# Notebook: a nanobody against a bacterial HEPN domain-containing protein

The target is a HEPN domain-containing protein from Bacteria, and the sequence shown may be one domain of it.

Target sequence: MKKQAKAWLNSARDDLGVVEEIINRDDLTHMVAFHCQQAVEKSFKAVLEEYEQAVPRVHDLITLRHQIEKYIRLEVESDLLNQLNELYIDARYPSDFGLLPGGKPPKELAQKMHHLARKICETIEQS

Starting nanobody, numbered sequentially along the chain: QVKLEESGGGLVQAGRSLRLSCAASEHLNDNFSVGWFRQAPGKERESVAVIMPYGNFISYADSVKGRFTISRDNAKKTLYLQMNSLKPEDTAVYYCAAYRRSKNKEYSWGQGTQVTVSS

This is the structural model for those sequences.
């Protein structure tokens, strides 16, 4: 694996490390989603780096997945990636949380995002 | 733009139940957040219950958890709020809302339906 691709994956693992420290906090579910999105984004950017593609300055996980899908096979539900995209935007703009009561995703959803982010990072590390 | 129309409000005794309906002018795709808000006299509008986009996860305000249930019937283009064990504090105008993320953040609101809970 190229040095810069490894750097992206190490950074993704740091975001997962934050998530693991806060996953049981009911009041930080939006921060779980934020860091899960960052871990996935960085994992996708690692693939682009490994295959010598330009790494775009975007956060949109659907866009990034389309750019990497010819290089790796990911078994991931598009609905979950779309959810993570939405939660990431909401976490960055705390005064504009959309329609959510209290502005925070349910804990069940945050846990699902953690599982998704771990699975994606592991899959890319093994490819 | 999606048009929303609430119905089912009224006067009800505390401890009783009421069911609100919200008819949408078109099918709400899975990229919409849909939910119920309420505004009591002299208070700010608050989110009550939301069905989140992509996967039907549901979030409730703490004040209504265990008493209110949000649901939807996509074939009928209708959103529901089942309100059980009503309290005088639930008295408010209830609004249906739909939100779809876009460059301009599209919100659609109904006209509201009054719910009054008497002691």
């Amino acid at each position: 694996m190229k040095k810069q691709a490894k750097a992206w994956l190490n950074s993704a693992r740091d975001d997962l490390g934050v998530v693991e420290e806060i996953i049981n906090r009911d009041d930080l579910t939006h921060m779980v989603a934020f860091h899960c999105q960052q871990a996935v984004e960085k994992s996708f950017k690692a693939v682009l780096e490994e295959y010598e593609q330009a790494v775009p300055r975007v956060h949109d996980l659907i866009t990034l997945r389309h750019q990497i899908e010819k290089y790796i096979r990911l078994e991931v539900e598009s609905d979950l990636l779309n959810q993570l995209n939405e939660l990431y935007i909401d976490a960055r703009y705390p005064s504009d949380f959309g329609l959510l009561p209290g502005g925070k995703p349910p804990k069940e959803l945050a846990q699902k995002m953690h599982h998704l982010a771990r699975k994606i990072c592991e899959t890319i590390e093994q490819s | 733009q999606v048009k929303l129309e609430e119905s089912g409000g009224g006067l009800v005794q505390a401890g009783r139940s009421l069911r609100l309906s919200c008819a949408a002018s078109e099918h709400l795709n899975d990229n919409f957040s849909v939910g119920w808000f309420r505004q009591a006299p002299g208070k700010e509008r608050e989110s009550v219950a939301v069905i989140m986009p992509y996967g039907n996860f549901i979030s409730y305000a703490d004040s209504v958890k265990g008493r209110f249930t949000i649901s939807r019937d996509n074939a009928k283009k209708t959103l529901y709020l089942q309100m059980n064990s009503l309290k005088p504090e639930d008295t408010a105008v209830y609004y249906c809302a739909a939100y779809r993320r876009s460059k301009n953040k599209e919100y659609s609101w109904g006209q509201g339906t009054q719910v009054t809970v008497s002691s």

Everything below is computed, not measured: a structure prediction model supplies the poses, and its interface score, not an assay, decides each outcome.

## Round 1: S59I

The first mutation is in CDR2 of the binder. S59 is a small polar residue that packs against P101 in a loop of the target. S59I replaces it with a larger, branched and fully hydrophobic side chain.

Predicted affinity stays about the same, so S59 is kept. In the model, I59 still covers target P101 and also reaches P106. Elsewhere, binder M52 loses its packing on P106 and L109, while D30 is no longer close to the like-charged D79 of the target. The likely reading is that the extra greasy contact at 59 is offset by the contact lost at M52.

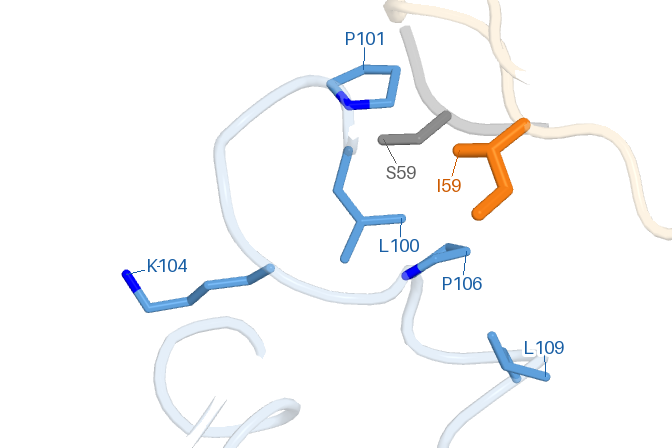
Close-up of S59I, with the old side chain in gray, the new one in orange and target residues L100, P101, K104, P106 and L109 in blue. Throughout, dashed lines are the polar contacts of just the one model drawn; a bond that most other predictions lack is treated as absent in the text.

## Round 2: P53R, Y54F, R101M

Three mutations go in together. In CDR2, P53 makes a backbone H-bond to target Q83. Its neighbor Y54 packs across D79, N82, Q83 and E86 of the target and makes its own backbone H-bond to Q83. In CDR3, R101 packs on E86 and I89 and forms salt bridges with E86 and D90.

The result is a large predicted gain, and all three mutations are carried forward. R53 now forms a salt bridge with target E86. F54 keeps all four of Y54's packing partners but not the H-bond. M101 gives up its salt bridges, yet still packs on E86 and D90 and adds L100. One plausible inference is that the positive charge facing E86 is better supplied from 53, leaving 101 free for hydrophobic packing. The three changes came together, though, so the gain can't be divided among them.

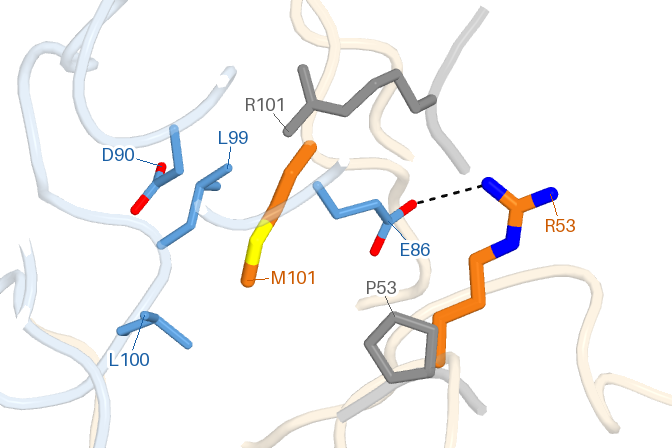
Close-up of R101M and P53R, with the old binder laid onto the new pose and target residues E86, D90, L99 and L100 drawn.

## Round 3: R53I

This round changes one residue of the running best. R53, in CDR2, holds the salt bridge with target E86. R53I keeps some bulk but removes the charge.

Predicted affinity decreases sharply, and R53 stays. The model no longer settles on a trustworthy placement of the binder, so there are no new contacts to interpret. Because the mutation is alone, the loss belongs to it: in this background, R53 matters. The likely reason is that isoleucine can't pair with the acidic E86.

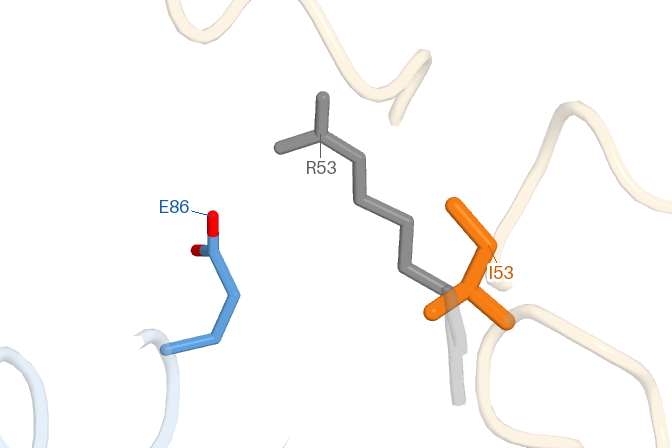
Close-up of R53I, with target residue E86 drawn.

## Round 4: G55R, S59M, Y99L

Two of these mutations are in CDR2 and one is in CDR3. G55 has no side chain and only grazes target D79. S59 packs on P101 and P106. Y99 packs on target L99, and its side chain also makes an H-bond to the backbone of that residue.

A large predicted loss follows, and none of the three is kept. With no reliable pose, the model can't show where R55, M59 or L99 of the binder would sit. Y99L must give up both the aromatic ring and the hydroxyl, which may contribute, but nothing here separates the three mutations.

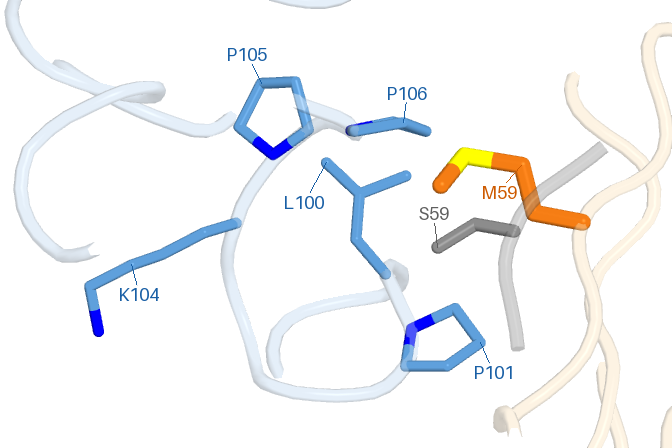
Close-up of S59M, with target residues L100, P101, K104, P105 and P106 drawn.

## Round 5: F54M, G55K

Two neighbors in CDR2 change. F54 lies against D79, N82, Q83 and E86 of the target, while G55 has only its slight contact with D79. The pair swaps an aromatic ring for a flexible thioether chain and adds a long, positively charged side chain beside it.

Predicted affinity falls steeply, so F54 and G55 remain. Once more the predicted complex is too uncertain to give contacts. A lysine near D79 might look attractive on charge alone, but any such benefit doesn't rescue the pair. Losing the ring at 54 is a possible cause, not an isolated one.

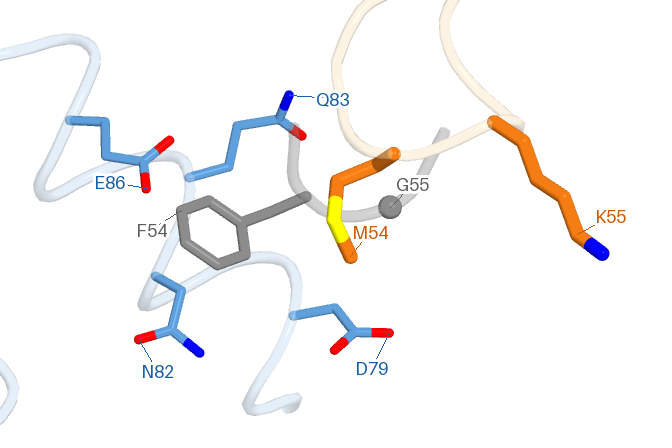
Close-up of F54M and G55K, with target residues D79, N82, Q83 and E86 drawn.

## Round 6: G55L, Y99F

Position 55 now receives a hydrophobic side chain instead of a charged one. At 99, in CDR3, Y99F removes only the hydroxyl, and with it the side-chain H-bond to the backbone of target L99.

This pair brings a predicted gain, and both mutations join the running best. L55 packs on D79, L80, Q83 and K112 of the target, where glycine had almost nothing to offer. F99 still packs on target L99. Around them, F57 gains E108 but loses L80, M52 loses Q83, and M101 picks up a backbone H-bond to E86. The new surface covered by L55 is the likeliest source of the improvement, though Y99F was not tested apart from it.

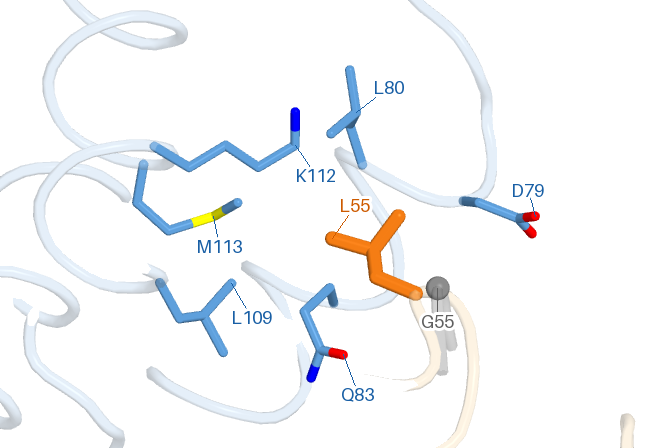
Close-up of G55L, with target residues D79, L80, Q83, L109, K112 and M113 drawn.

## Round 7: F57R, M101Y

F57, in CDR2, packs on P106, E108, L109 and K112 of the target. M101, in CDR3, packs on E86, D90 and L100 and makes a backbone H-bond to E86. F57R exchanges a ring for a charged chain, and M101Y exchanges a flexible chain for a bulkier ring.

Predicted affinity drops heavily, and the running best is unchanged. No dependable pose emerges, so the contacts can't say which mutation does the harm. An arginine at 57 would bring positive charge close to target K112, which is one plausible problem.

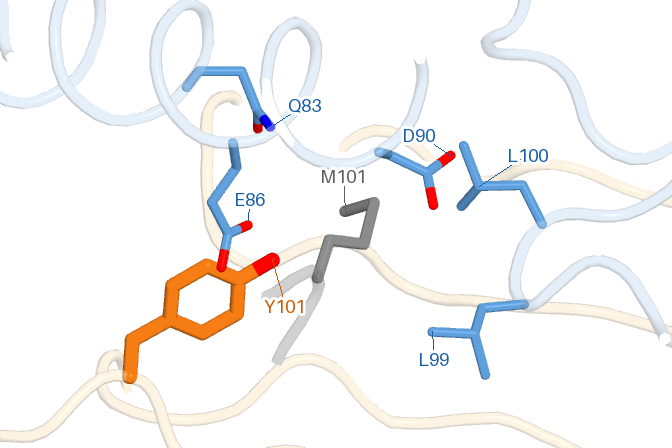
Close-up of M101Y, with the variant laid onto the earlier design's pose and target residues Q83, E86, D90, L99 and L100 drawn.

## Round 8: D30P

D30 is in CDR1. In the running best it has no lasting contact with the target, although in the starting design it sat close to D79, which carries the same negative charge. D30P removes the charge and puts in a rigid residue.

The outcome is a predicted gain, and P30 is carried forward. P30 makes no lasting contact either, and M101 even loses its backbone H-bond to target E86. The contacts therefore don't explain the result. Taking a negative charge away from the side of the binder that faces acidic residues may help, but that remains a guess.

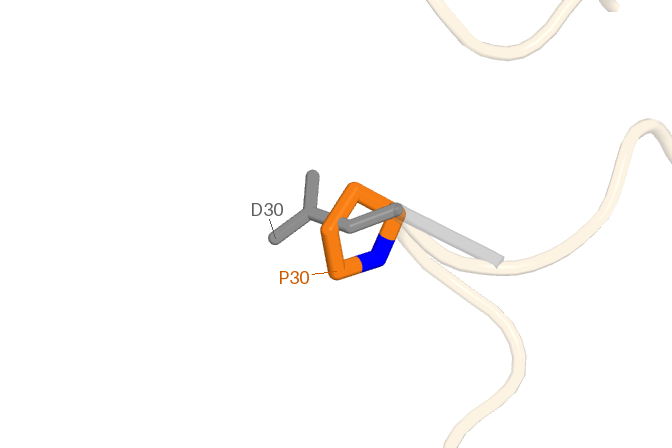
Close-up of D30P, where no target residue is close enough to be drawn.

## Round 9: F54H, R100N, K103L

F54 now packs on N82, Q83 and E86 of the target. In CDR3, R100 has marginal contact with E86 and L99, and K103 packs on Y93. All three are replaced at once.

Predicted affinity decreases by a wide margin, and none of the mutations is adopted. This time there are contacts to read: H54 touches only D79, while N100 and L103 hold no lasting contact. Binder F37 also loses target F97, and L55 loses K112. The smaller, more polar ring at 54 probably covers less of the target, but the other two mutations may share the blame.

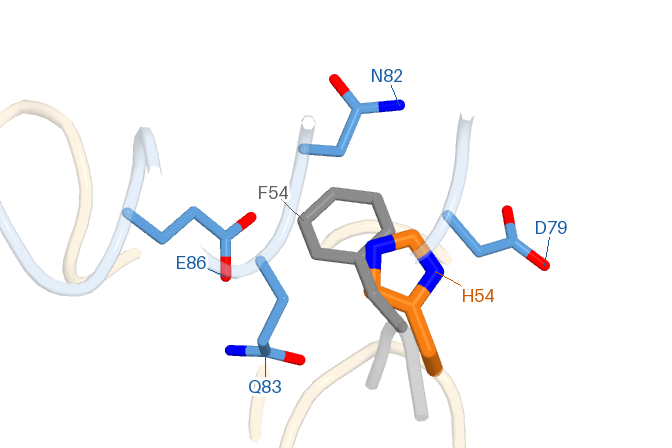
Close-up of F54H, with target residues D79, N82, Q83 and E86 drawn.

## Round 10: S33A, F54L, L55M

S33, in CDR1, makes only faint contact with target E86. F54 packs on N82, Q83 and E86, and L55 on D79, L80, Q83 and K112. The replacements at 54 and 55 are both hydrophobic, so this round changes shape more than polarity.

Another large predicted loss results, and the running best stands. L54 keeps N82 and Q83 but loses E86; M55 loses K112; A33 has no lasting contact. R53 also loses its salt bridge with target E86, although R100 forms one there instead. Leucine lacks the flat ring of phenylalanine, which may be why it is a poor substitute, but the three effects can't be separated.

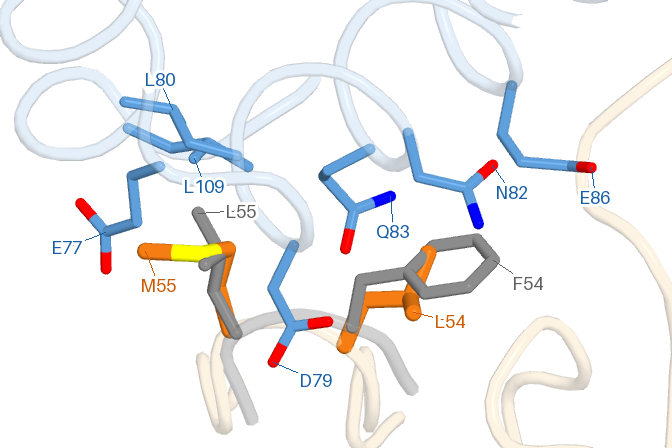
Close-up of L55M and F54L, with target residues E77, D79, L80, N82, Q83, E86 and L109 drawn.

## Round 11: M101R, K105E

Both mutations are in CDR3. M101 packs on E86, D90 and L100 of the target. K105 forms a salt bridge with D90, packs on Y93, and makes a side-chain H-bond to the backbone of Y93. The round adds a positive charge at 101 and reverses the one at 105.

Predicted affinity is roughly level, so M101 and K105 stay. R101 takes over the salt bridge with target D90 and the H-bond to the backbone of Y93, while E105 makes an H-bond to S95. The inference is that one positive side chain can replace the other in pairing with D90.

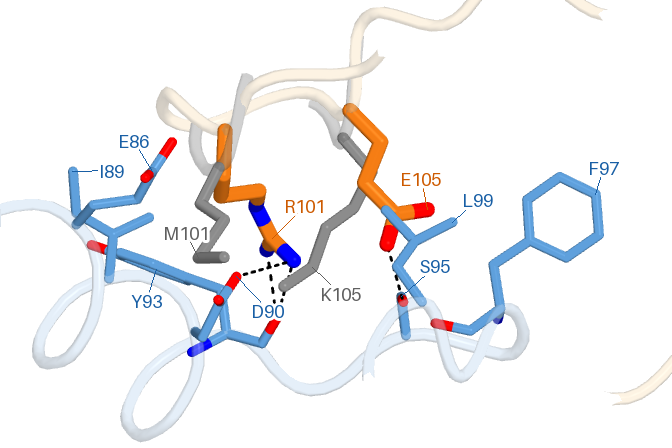
Close-up of M101R and K105E, with target residues E86, I89, D90, Y93, S95, F97 and L99 drawn.

## Round 12: M52R, S102R, K105R

M52, in CDR2, packs on L100, P106 and L109, a hydrophobic group on the target. S102 has a fleeting contact with I89, and K105 has the D90 and Y93 contacts described above. Each becomes arginine.

The model predicts a severe loss, and all three arginines are dropped. It offers no firm pose to inspect. M52R would place a charge among hydrophobic neighbors, a likely difficulty, whereas K105R at least preserves charge. The share of each is unknown.

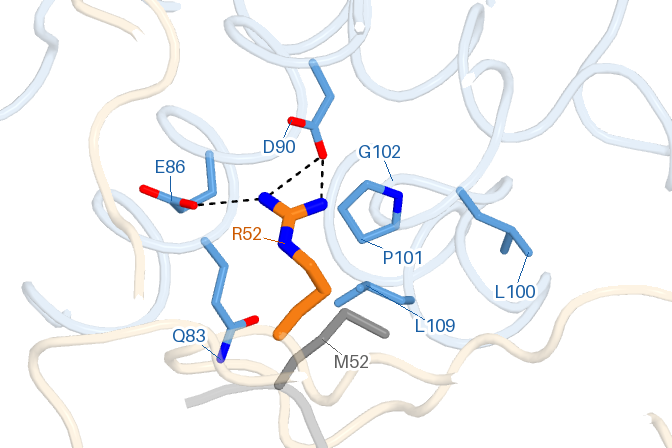
Close-up of M52R, with target residues Q83, E86, D90, L100, P101, G102 and L109 drawn.

## Round 13: F54V, L55M, S59L

Three CDR2 positions change. F54 and L55 have the contacts given in round 10, and S59 packs on target P101 and P106. Every replacement is hydrophobic.

Predicted affinity goes down sharply, and the CDR2 of the running best is retained. V54 reaches only Q83 and M55 only K112, while L59 adds L100 to its two prolines. In CDR3, K103 loses its packing on Y93 and K105 its H-bond to that residue's backbone. Valine is probably too small to cover what phenylalanine covers, and the added contact at 59 doesn't make up for the whole set.

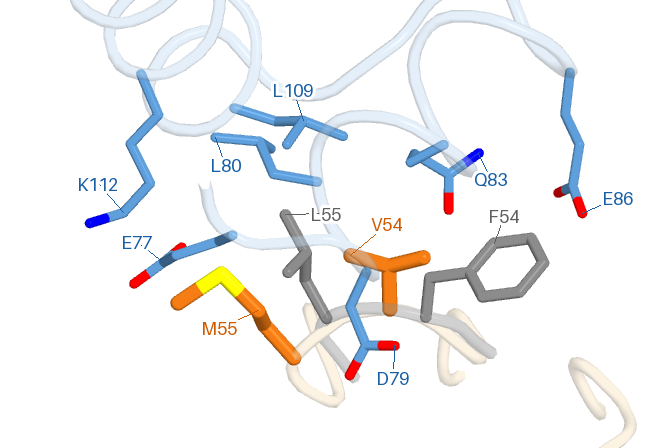
Close-up of L55M and F54V, with target residues E77, D79, L80, Q83, E86, L109 and K112 drawn.

## Round 14: M52Q, K105P

M52 again starts from its packing on target L100, P106 and L109, and K105 from its salt bridge with D90 and its contacts with Y93. Glutamine is polar but uncharged; proline has no charge at all.

A large predicted loss is the outcome, and neither mutation is kept. The pose is too unsure to supply contacts. Proline can't form the salt bridge with D90, and glutamine suits a hydrophobic setting less well than methionine, so either change could plausibly hurt.

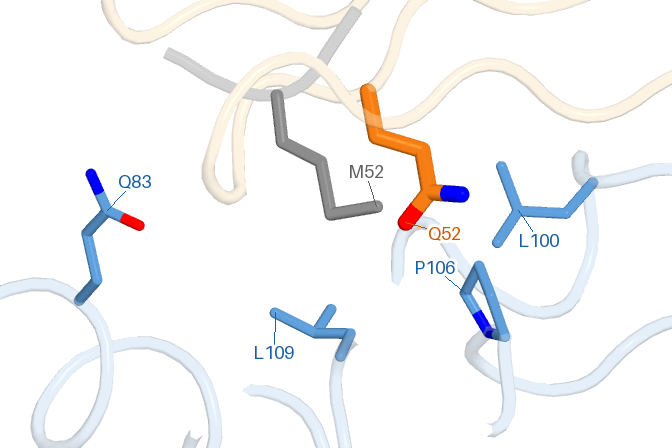
Close-up of M52Q, with target residues Q83, L100, P106 and L109 drawn.

## Round 15: F54M, M101F, Y107R

F54 packs on N82, Q83 and E86 of the target, M101 on E86, D90 and L100, and Y107, in CDR3, on L99. The round removes one ring, adds another and turns a third into a charged chain.

Predicted affinity is much lower, and the running best keeps F54, M101 and Y107. M54 touches D79 and N82 but loses Q83 and E86. F101 trades D90 for L87, and R107 still packs on target L99. L55 also loses Q83 and K112. The reduced coverage around 54 and 55 fits the loss, without proving which mutation causes it.

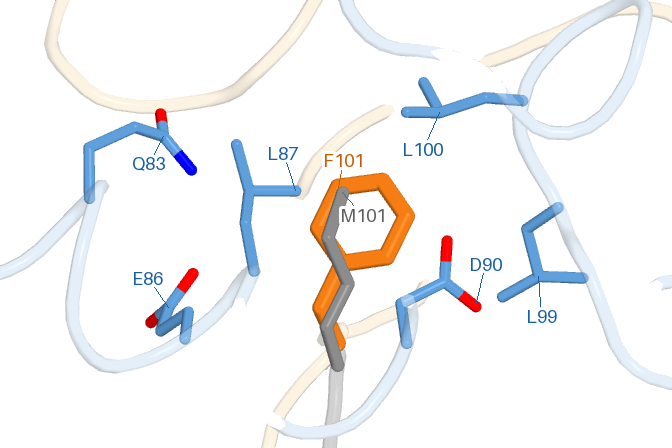
Close-up of M101F, with target residues Q83, E86, L87, D90, L99 and L100 drawn.

## Round 16: F57Y

F57 packs on E108, L109 and K112 of the target. F57Y is a lone mutation that keeps the ring and adds a hydroxyl.

Predicted affinity shows no meaningful change, and F57 stays. Y57 holds all three contacts and adds P106. The aromatic ring is probably the feature that counts here, with the hydroxyl making little difference.

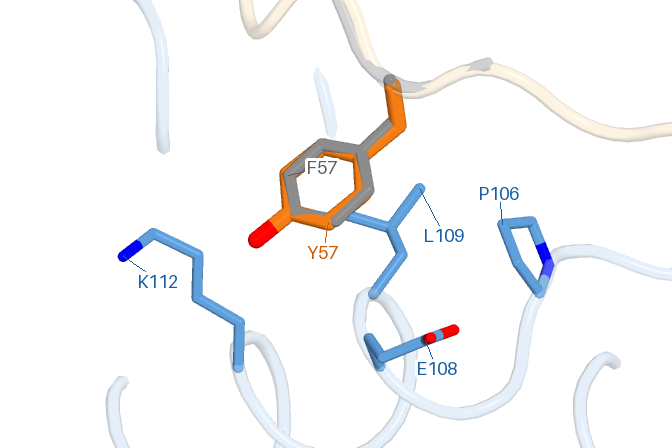
Close-up of F57Y, with target residues P106, E108, L109 and K112 drawn.

## The overall best

The best design is the running best from round 8. It carries D30P, P53R, Y54F, G55L, Y99F and R101M, and its predicted gain over the starting nanobody is large.

Final nanobody: QVKLEESGGGLVQAGRSLRLSCAASEHLNPNFSVGWFRQAPGKERESVAVIMRFLNFISYADSVKGRFTISRDNAKKTLYLQMNSLKPEDTAVYYCAAFRMSKNKEYSWGQGTQVTVSS

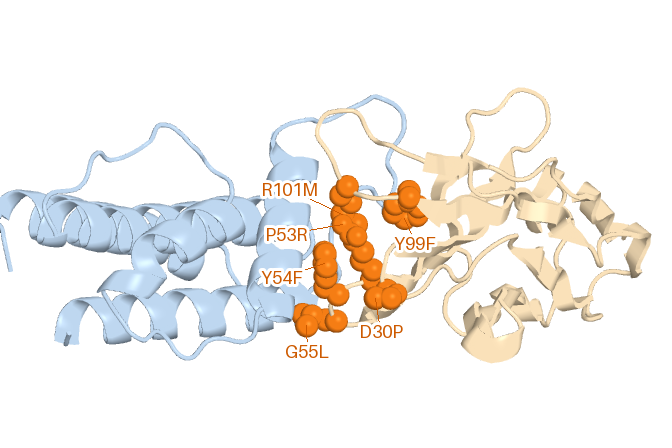
The whole final complex, with the target in pale blue, the binder in pale orange and the side chains that differ from the start shown as orange spheres.

## What this target wants from a binder

The predictions favor a CDR2 that combines one positive charge with hydrophobic surface. Position 53 wants arginine to pair with target E86; its loss in R53I is the clearest single result. Position 54 favors phenylalanine across N82, Q83 and E86: methionine, histidine, leucine and valine all appear in losing rounds, though always with other mutations. At 55, leucine is favored, while arginine, lysine and methionine appear only in losing combinations.

Position 57 wants an aromatic ring, and phenylalanine and tyrosine are predicted to serve equally well. Position 52 appears to want a hydrophobic side chain against L100, P106 and L109; arginine and glutamine both fail there, but each time alongside a change at 105. Position 59 accepts serine or isoleucine, so extra bulk there earns nothing by itself.

In CDR3, an aromatic residue at 99 packs on target L99. Positions 101 and 105 are best considered together: methionine with lysine and arginine with glutamate come out about level, and both pairs keep a positive charge on D90. In CDR1, proline is favored over aspartate at 30, for reasons the contacts don't show.

The main things to avoid are losing the charge at 53, shrinking the ring at 54, and putting polar or charged groups at 52. The last two are cautions drawn from combined mutations, and single changes would be needed to settle them.